Student: The target is a two-component response regulator from Lactobacillaceae: MARLDKAGQQNDWQITALTTATSIVVALNQADYDGLLWDVAASNLDTTLATVMLIRETFAHPIIAITTAPSEREQRKLYRAKADAVIDRTIAMSVFSALFDQRTWAYQNAPAPVTTPAPATPPATTYQLGAITVDPTNYTVTKNGQALNLTKKEFQLLVYLLEHQNQVLSREQLLNGVWGYDLLGTSRIVDIHISHLRDKLEDDPKQPQWLKTVRGFGYQLEN

The starting binder is a nanobody: QVQLVESGGGLVQPGGSLRLSCAASGRLFSNYDMNWVRQPPGKGLEWVSGISLSGLVSTYADSVEGRFTIIRDNDKKMVYLQMTSLKTEDTAVYYCARTDLSTLLFDYEGQGTQVTVSS

Modelled complex:
């Protein structure tokens, strides 16, 4: 910790130390962080992989895994879980600082989604949900004309639910349709994203008008 | 009844590109999520990529993300898989399949199209 505290003084970092996977998920949902440093030795690899996959979908900043003498297998799995770097604990702090700056730059300059050429563009479909307008072509959501800032996965989940509006979809159906069939994580990521959508779309997230829970079965977008 | 006919496979060198096509028949094509699945030599079936009803949500297996792109054209009843930066481990028979949302099983009825990536 002394090495990290000294680097923080030199780079004006604010450091919050957390000891459990659960506390990290809660903290990232409650506050804005510029990056995540994960000590793999503080838990096990399987817990690390599952948690990194979970937070990656909502956390658009660097995730750096720290370990001792990282094996090829450990590195490969961490990168597949979408960690941005796997570093040895003994890394020079000047190298670490440069790495963190480069990864921060990459997230600030993330390119727009790549489109593939097609002979004809399908007709644009705009969805209406009360005062909310969703334009999947331009990737925009407005409420009473005011832009709502959704993450990529929040937007994809909303559009998927609109494509299946008035149909009950299970957590597994939503997970597979929005995150894919090879996801390493759990279906709890669906619950987190539904909660975020309610906070942004619903007039009262505690009594949702559109994004309904169907207890025992899943979720439904009622329109 | 939906029939799915895959095409566009072939022999390609590592680092090369191919575009697979899936022609669908039947009137309910746009009611199904569509997928590409593959069977490597001597292995079971593995999911590659999926695309939602209107084509607005696409997903990819980790092994192909960033290299493959799935597109659908509901007017032409077509699904495509644009493959780039191909690797030898991409060698497989590729099938186009629809998702049955009630069972989460893949419905595939075509013969598939062979992709061979080899020097």
């Amino acid at each position: 910790m002394a090495r990290l505290d000294k680097a923080g003084q030199q780079n004006d970092w604010q450091i919050t130390a957390l000891t459990t996977a659960t506390s990290i998920v809660v903290a990232l949902n409650q506050a804005d962080y510029d990056g995540l440093l994960w000590d793999v030795a503080a838990s096990n690899l399987d817990t690390t992989l599952a948690t990194v996959m979970l937070i990656r979908e909502t956390f658009a900043h660097p995730i750096i895994a720290i370990t001792t003498a990282p094996s090829e297998r450990e590195q490969r799995k961490l990168y597949r879980a979408k960690a941005d770097a796997v570093i040895d604990r003994t890394i020079a702090m000047s190298v670490f600082s440069a790495l963190f700056d480069q990864r921060t730059w990459a997230y600030q300059n993330a390119p727009a989604p790549v489109t593939t050429p097609a002979p004809a563009t399908p007709p644009a479909t705009t969805y209406q949900l009360g005062a909310i307008t969703v334009d999947p072509t331009n990737y925009t959501v407005t409420k009473n004309g005011q832009a709502l800032n959704l993450t990529k996965k929040e937007f994809q989940l909303l559009v998927y639910l609109l494509e299946h509006q008035n149909q009950v979809l299970s957590r597994e159906q939503l997970l597979n349709g929005v995150w894919g069939y090879d996801l390493l994580g759990t279906s709890r990521i669906v619950d987190i994203h539904i909660s975020h959508l309610r906070d942004k779309l619903e007039d009262d997230p505690k009594q949702p008008q559109w994004l309904k829970t169907v207890r025992g079965f899943g979720y439904q977008l009622e329109n | 009844q939906v029939q799915l006919v895959e095409s566009g496979g072939g022999l390609v060198q590592p680092g090369g590109s191919l575009r697979l096509s899936c022609a669908a028949s039947g009137r309910l094509f746009s009611n199904y999520d569509m997928n590409w699945v593959r069977q490597p030599p001597g292995k079971g079936l593995e999911w590659v990529s999926g695309i939602s009803l209107s084509g607005l949500v696409s997903t990819y297996a980790d092994s192909v993300e960033g290299r493959f792109t799935i597109i659908r054209d509901n007017d032409k009843k077509m699904v495509y898989l644009q493959m780039t930066s191909l690797k030898t481990e991409d060698t497989a028979v590729y099938y186009c399949a629809r998702t049955d949302l009630s069972t989460l099983l893949f419905d595939y009825e075509g013969q598939g199209t062979q992709v061979t990536v080899s020097s």

How does it sit on the target?

Tutor: Every structure and binding effect here is computed, not measured. The site is largely helical. Binder Asp33 hydrogen-bonds to target Tyr160, and binder Ser52 and Ser54 to target Glu163. Binder Leu56 and Val57 lie against target Val159, while Trp47 and Phe106 meet the target loop around Tyr181.

Student: Binder Thr99 only grazes target Tyr181. Is Thr99Arg beneficial, detrimental or neutral?

Tutor: Neutral, by prediction, so the start remains the baseline. The binder repositions, and arginine lies against Tyr181 and hydrogen-bonds to it. The cost of ordering a long side chain may cancel those contacts.

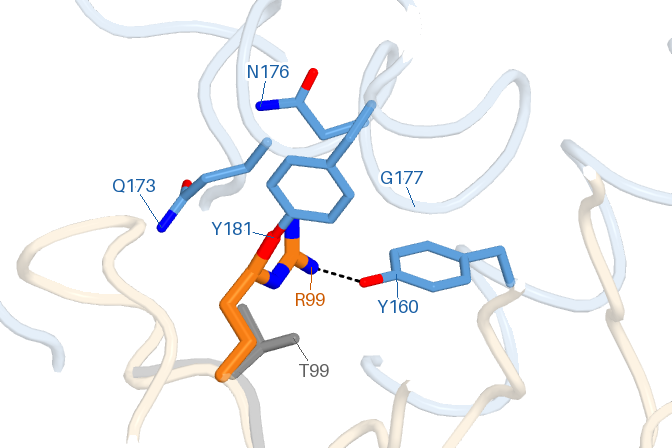
Thr99Arg near target Gln173 and Tyr181, with the old side chain gray, the new one orange and target residues blue. Throughout, dashed lines are the polar contacts of just the one model drawn; the text goes by what most predictions agree on, which may be fewer bonds.

Student: Binder Asp33 hydrogen-bonds to target Tyr160. How would you characterise Asp33His?

Tutor: Predicted binding is severely impaired, with no reliable placement of the mutant. A compact carboxylate probably suits the tyrosine hydroxyl better than a bulkier ring does.

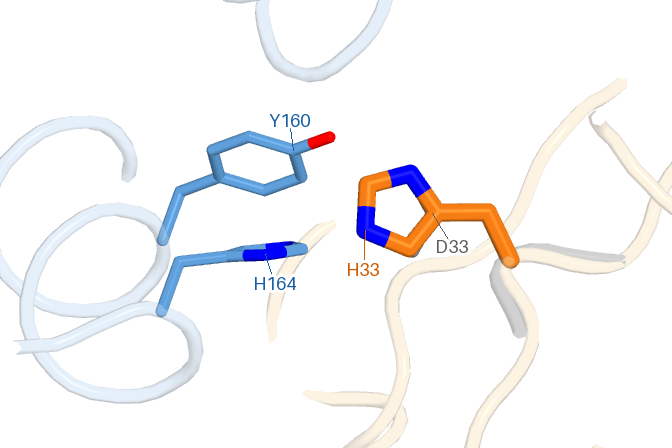
Asp33His beside target Tyr160 and His164.

Student: Binder Ser52 touches target Tyr160 besides bonding to Glu163, and binder Leu53 rests on target His164. Which binds more strongly, Ser52Asn/Leu53Lys or the baseline?

Tutor: The baseline, by a wide predicted margin. Asparagine may crowd the serine's space, or lysine may substitute poorly for a nonpolar contact, but their effects cannot be separated.

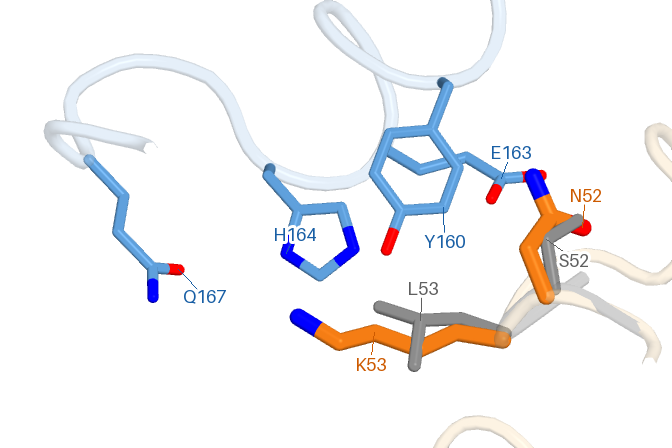
Ser52Asn/Leu53Lys with target Tyr160, Glu163 and His164.

Student: Is Leu53Arg alone, at that contact with target His164, tolerated without loss of affinity?

Tutor: No, predicted affinity falls sharply, and no dependable complex emerges. Although target Glu163 offers an opposite charge nearby, leucine's nonpolar fit seems to matter more.

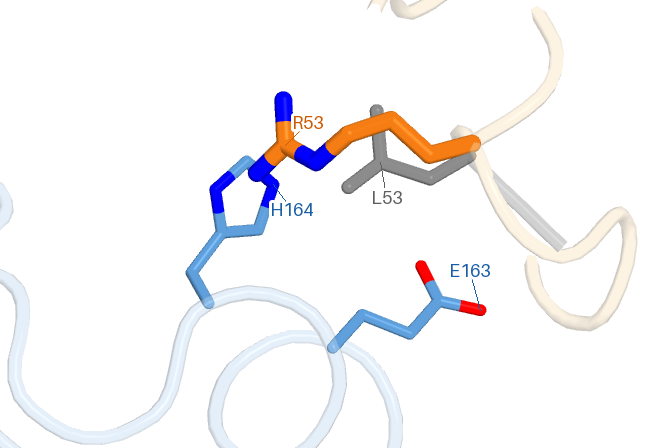
Leu53Arg next to target Glu163 and His164.

Student: Binder Val57 nestles against target Gln156, Val159 and Tyr160, and binder Leu101 has a backbone hydrogen bond with target Gln173. Would Val57Asn/Leu101Ser be a gain or a loss?

Tutor: A predicted loss, with the new contacts uncertain. Both replacements trade nonpolar side chains for polar ones, which could weaken packing, and either might be responsible.

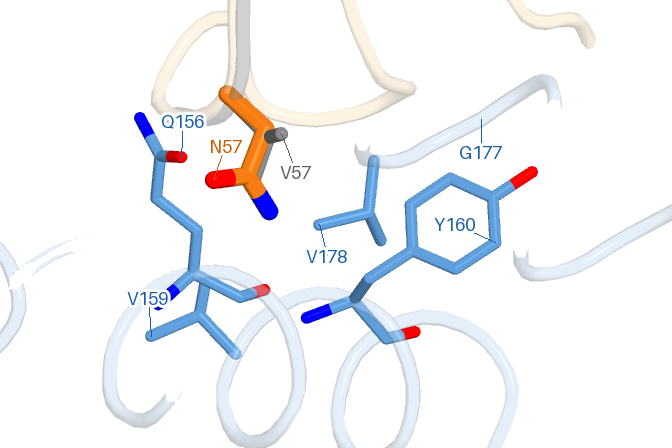
Val57Asn among target Gln156, Val159 and Tyr160.

Student: Binder Leu56 lies against target Pro136 and Val159. Which label fits Leu56Phe: beneficial, detrimental or neutral?

Tutor: Beneficial in the predictions, and it becomes the baseline. Phenylalanine keeps both partners and probably covers this nonpolar patch more fully. The binder also moves: its Thr99 gains a hydrogen bond to target Tyr181, while its Ser54 loses one to target Glu163.

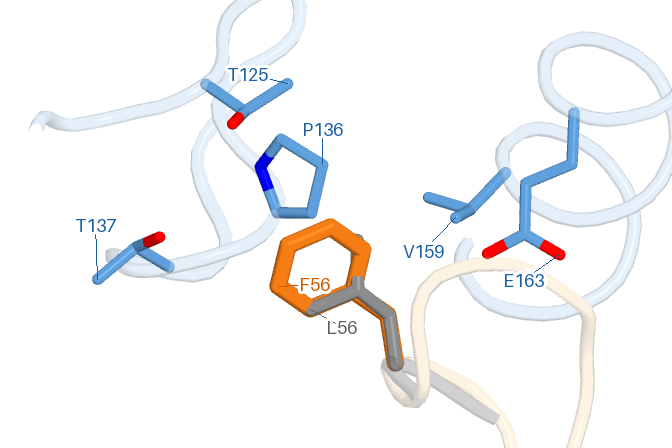
Leu56Phe with target Pro136 and Val159.

Student: Binder Phe56 now covers that patch, and Val57 touches target Gln156 and Val159. What does Phe56Asn/Val57Thr do to binding?

Tutor: It is expected to impair binding greatly, leaving no convincing arrangement. Polar groups around target Val159 would probably shed water without finding partners in return.

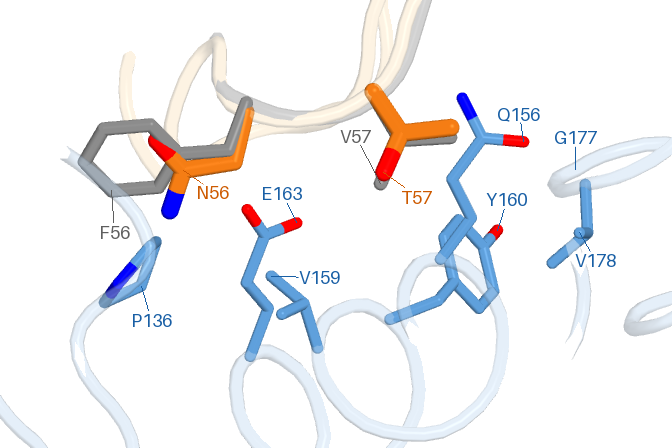
Phe56Asn/Val57Thr near target Pro136, Gln156 and Val159.

Student: Binder Ser52 meets target Tyr160 and Glu163, and binder Thr59 lies along target Val178, Trp179 and Gly180. How does Ser52Tyr/Thr59Ser rank against the baseline?

Tutor: The baseline is predicted to bind far more strongly. Tyrosine may be too large for position 52, while serine at 59 removes a methyl group that may aid packing. Neither change is isolated here.

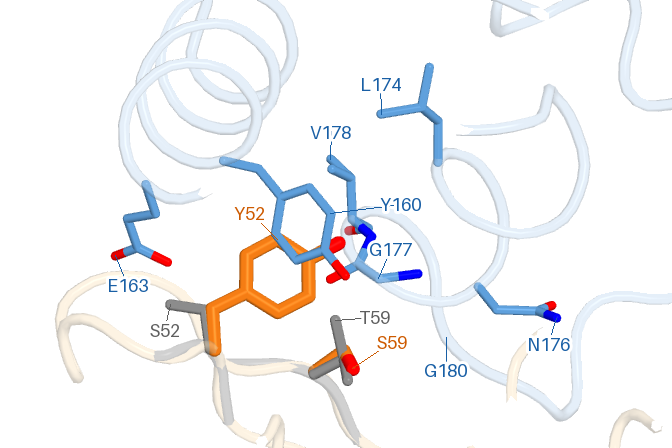
Ser52Tyr/Thr59Ser with target Tyr160, Glu163, Val178 and Gly180.

Student: Does affinity hold with Val57Gly, at the contact with target Gln156 and Val159?

Tutor: No, computed affinity drops steeply. This single replacement points to valine itself, which probably both fills space against the target helix and steadies the binder's backbone. Glycine does neither.

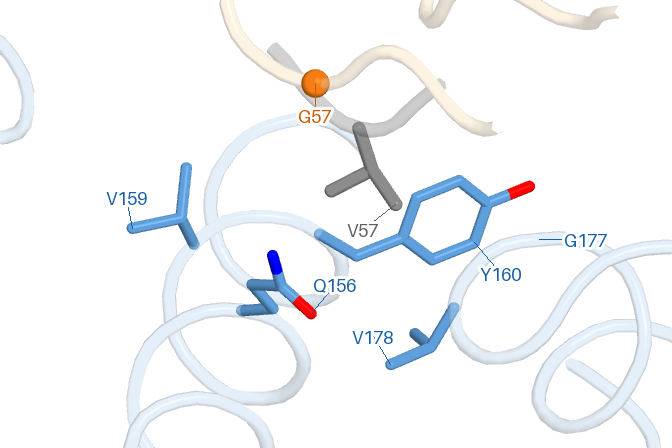
Val57Gly beside target Gln156, Val159 and Tyr160.

Student: Binder Leu104 leans on target Glu172 and Gln173. Would Val57Thr/Leu104Tyr, changing it along with that same valine, be a gain or a loss?

Tutor: A large predicted loss, without a trustworthy bound structure. Threonine keeps valine's shape but adds polarity, which fits the other results at 57, though tyrosine's bulk could also be responsible.

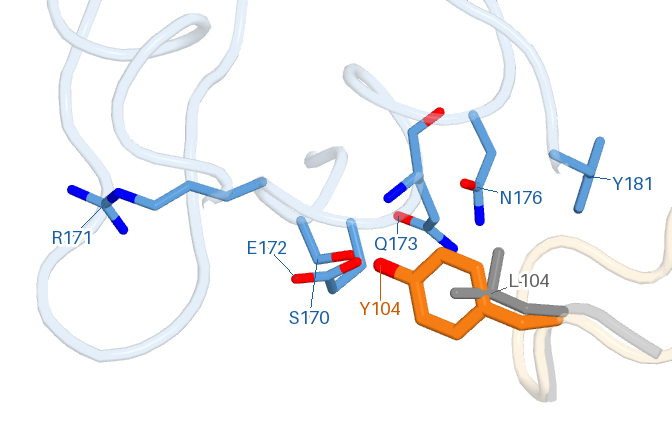
Leu104Tyr near target Glu172 and Gln173.

Student: In this baseline, binder Thr99 hydrogen-bonds to target Tyr181. Is Thr99Asn beneficial, detrimental or neutral?

Tutor: It is modelled as neutral, so threonine stays. The binder adjusts, and asparagine keeps the bond while adding contact with the tyrosine. As with arginine, extra contact here seems to bring little.

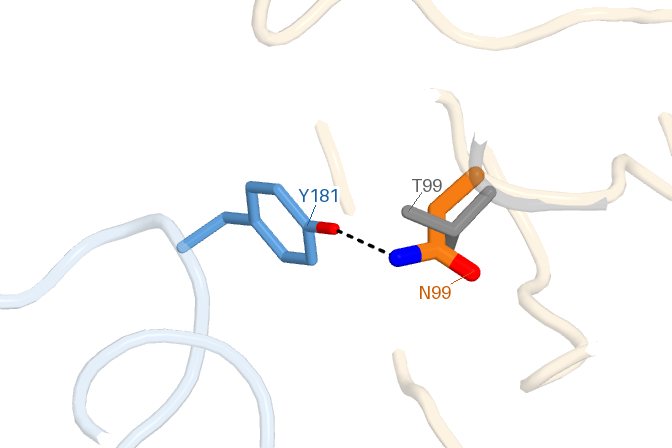
Thr99Asn beside target Tyr181.

Student: Binder Ser54 now rests against target Glu163, with a hydrogen bond involving the backbone. How would you describe the outcome of Ser54Asp?

Tutor: Heavily impaired binding is predicted. The mutant has no well-defined placement, and repulsion between neighbouring carboxylates is the likely cause.

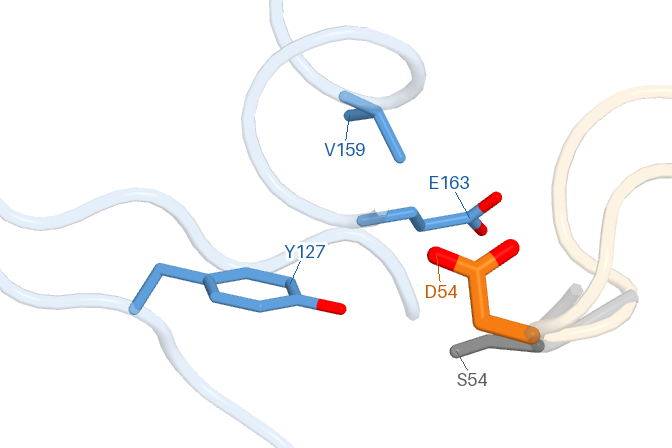
Ser54Asp with target Tyr127, Val159 and Glu163.

Student: Binder Ser102 and Leu105 make no lasting contact with the target. Which ranks higher, Ser102Pro/Leu105Lys or the baseline?

Tutor: The mutant is predicted to bind more strongly, so both replacements carry forward. The binder resettles, with its Pro102 just brushing target Gln173 and its Lys105 finding no consistent partner. Contacts do not explain the gain, though proline might stiffen the loop.

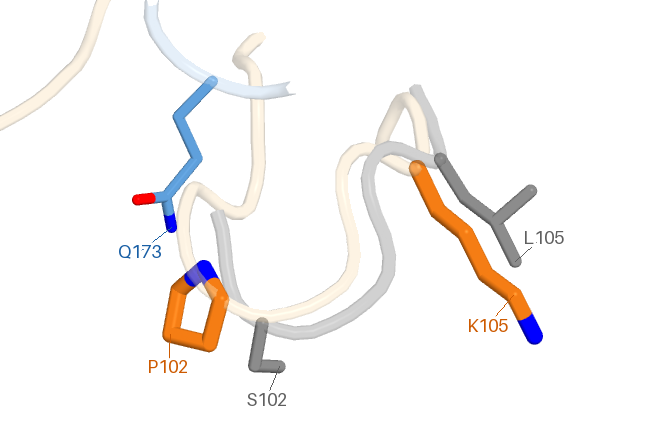
Ser102Pro/Leu105Lys with target Gln173.

Student: Binder Leu28 has no regular target partner, and Ser58 only skims target Gln156. Is Leu28Gly/Ser58Pro a gain or a loss?

Tutor: A predicted gain, and the new baseline. Gly28 and Pro58 engage the target no more than their predecessors, but the binder shifts and its Ser54 regains a backbone hydrogen bond with target Glu163, a contact that comes and goes. Proline may brace the segment carrying Phe56 and Val57, although neither replacement can be credited alone.

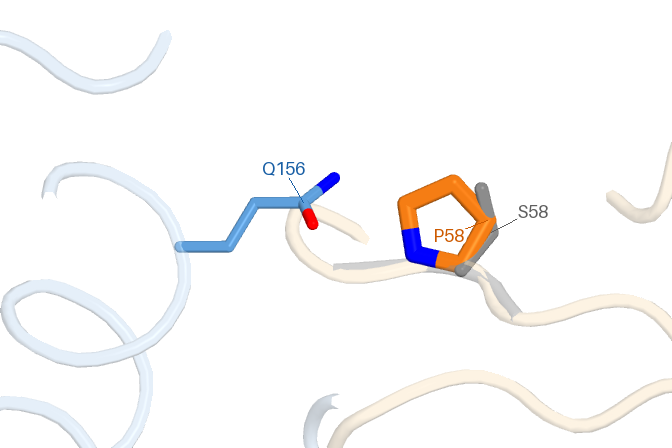
Ser58Pro next to target Gln156.

Student: Binder Arg27 lacks a persistent target contact, while Ser52 still meets target Tyr160 and Glu163. Is Arg27Leu/Ser52His beneficial, detrimental or neutral?

Tutor: Strongly detrimental by prediction, with no credible complex. Histidine plausibly crowds position 52. Every larger residue tried there accompanies a large loss, though always alongside a second replacement.

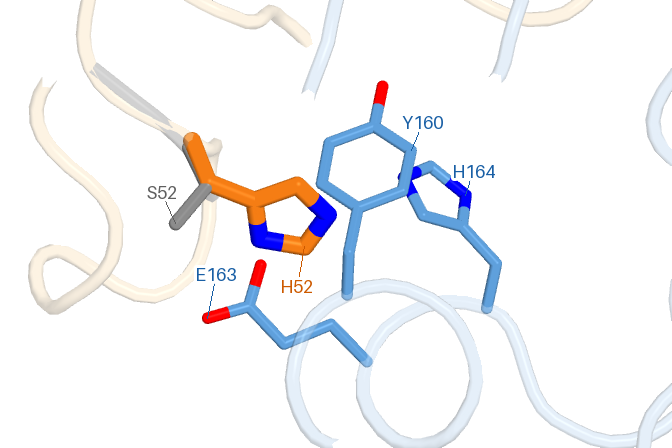
Ser52His among target Tyr160, Glu163 and His164.

Student: Which design ranks highest overall?

Tutor: The one carrying Leu28Gly/Leu56Phe/Ser58Pro/Ser102Pro/Leu105Lys. Its predicted binding is far better than the start's, with moderate confidence in the modelled interface. Its sequence is: QVQLVESGGGLVQPGGSLRLSCAASGRGFSNYDMNWVRQPPGKGLEWVSGISLSGFVPTYADSVEGRFTIIRDNDKKMVYLQMTSLKTEDTAVYYCARTDLPTLKFDYEGQGTQVTVSS

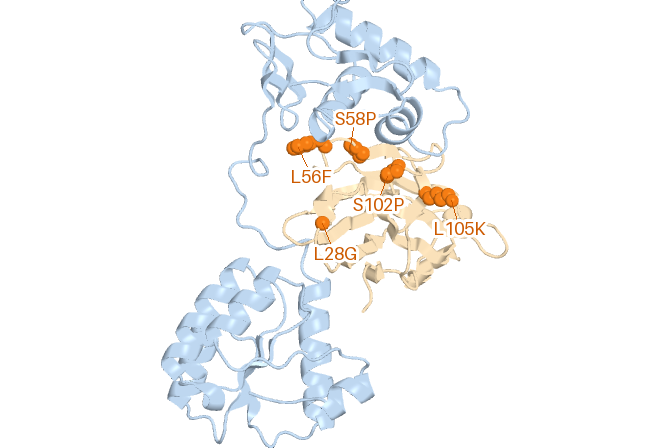
The final complex, with the target pale blue, the binder pale orange and side chains that differ from the start as orange spheres.

Student: What does this target want from a binder?

Tutor: The predictions favor nonpolar cover around target Pro136 and Val159, from an aromatic ring at binder position 56 and valine at 57. They favor compact polar partners for target Tyr160 and Glu163, namely binder Asp33, Ser52 and Ser54, with Leu53 against target His164. Binder Trp47, Thr59 and Phe106 hold the target's Val178 to Asp182 stretch, and binder Leu101 and Leu104 meet target Gln173, though none of these is varied alone.

Binder position 99 accepts other polar side chains, and prolines at 58 and 102 each belong to a favorable pair. The predictions argue against histidine at 33, bulk at 52, positive charge at 53, negative charge at 54, and polar or missing side chains facing target Val159.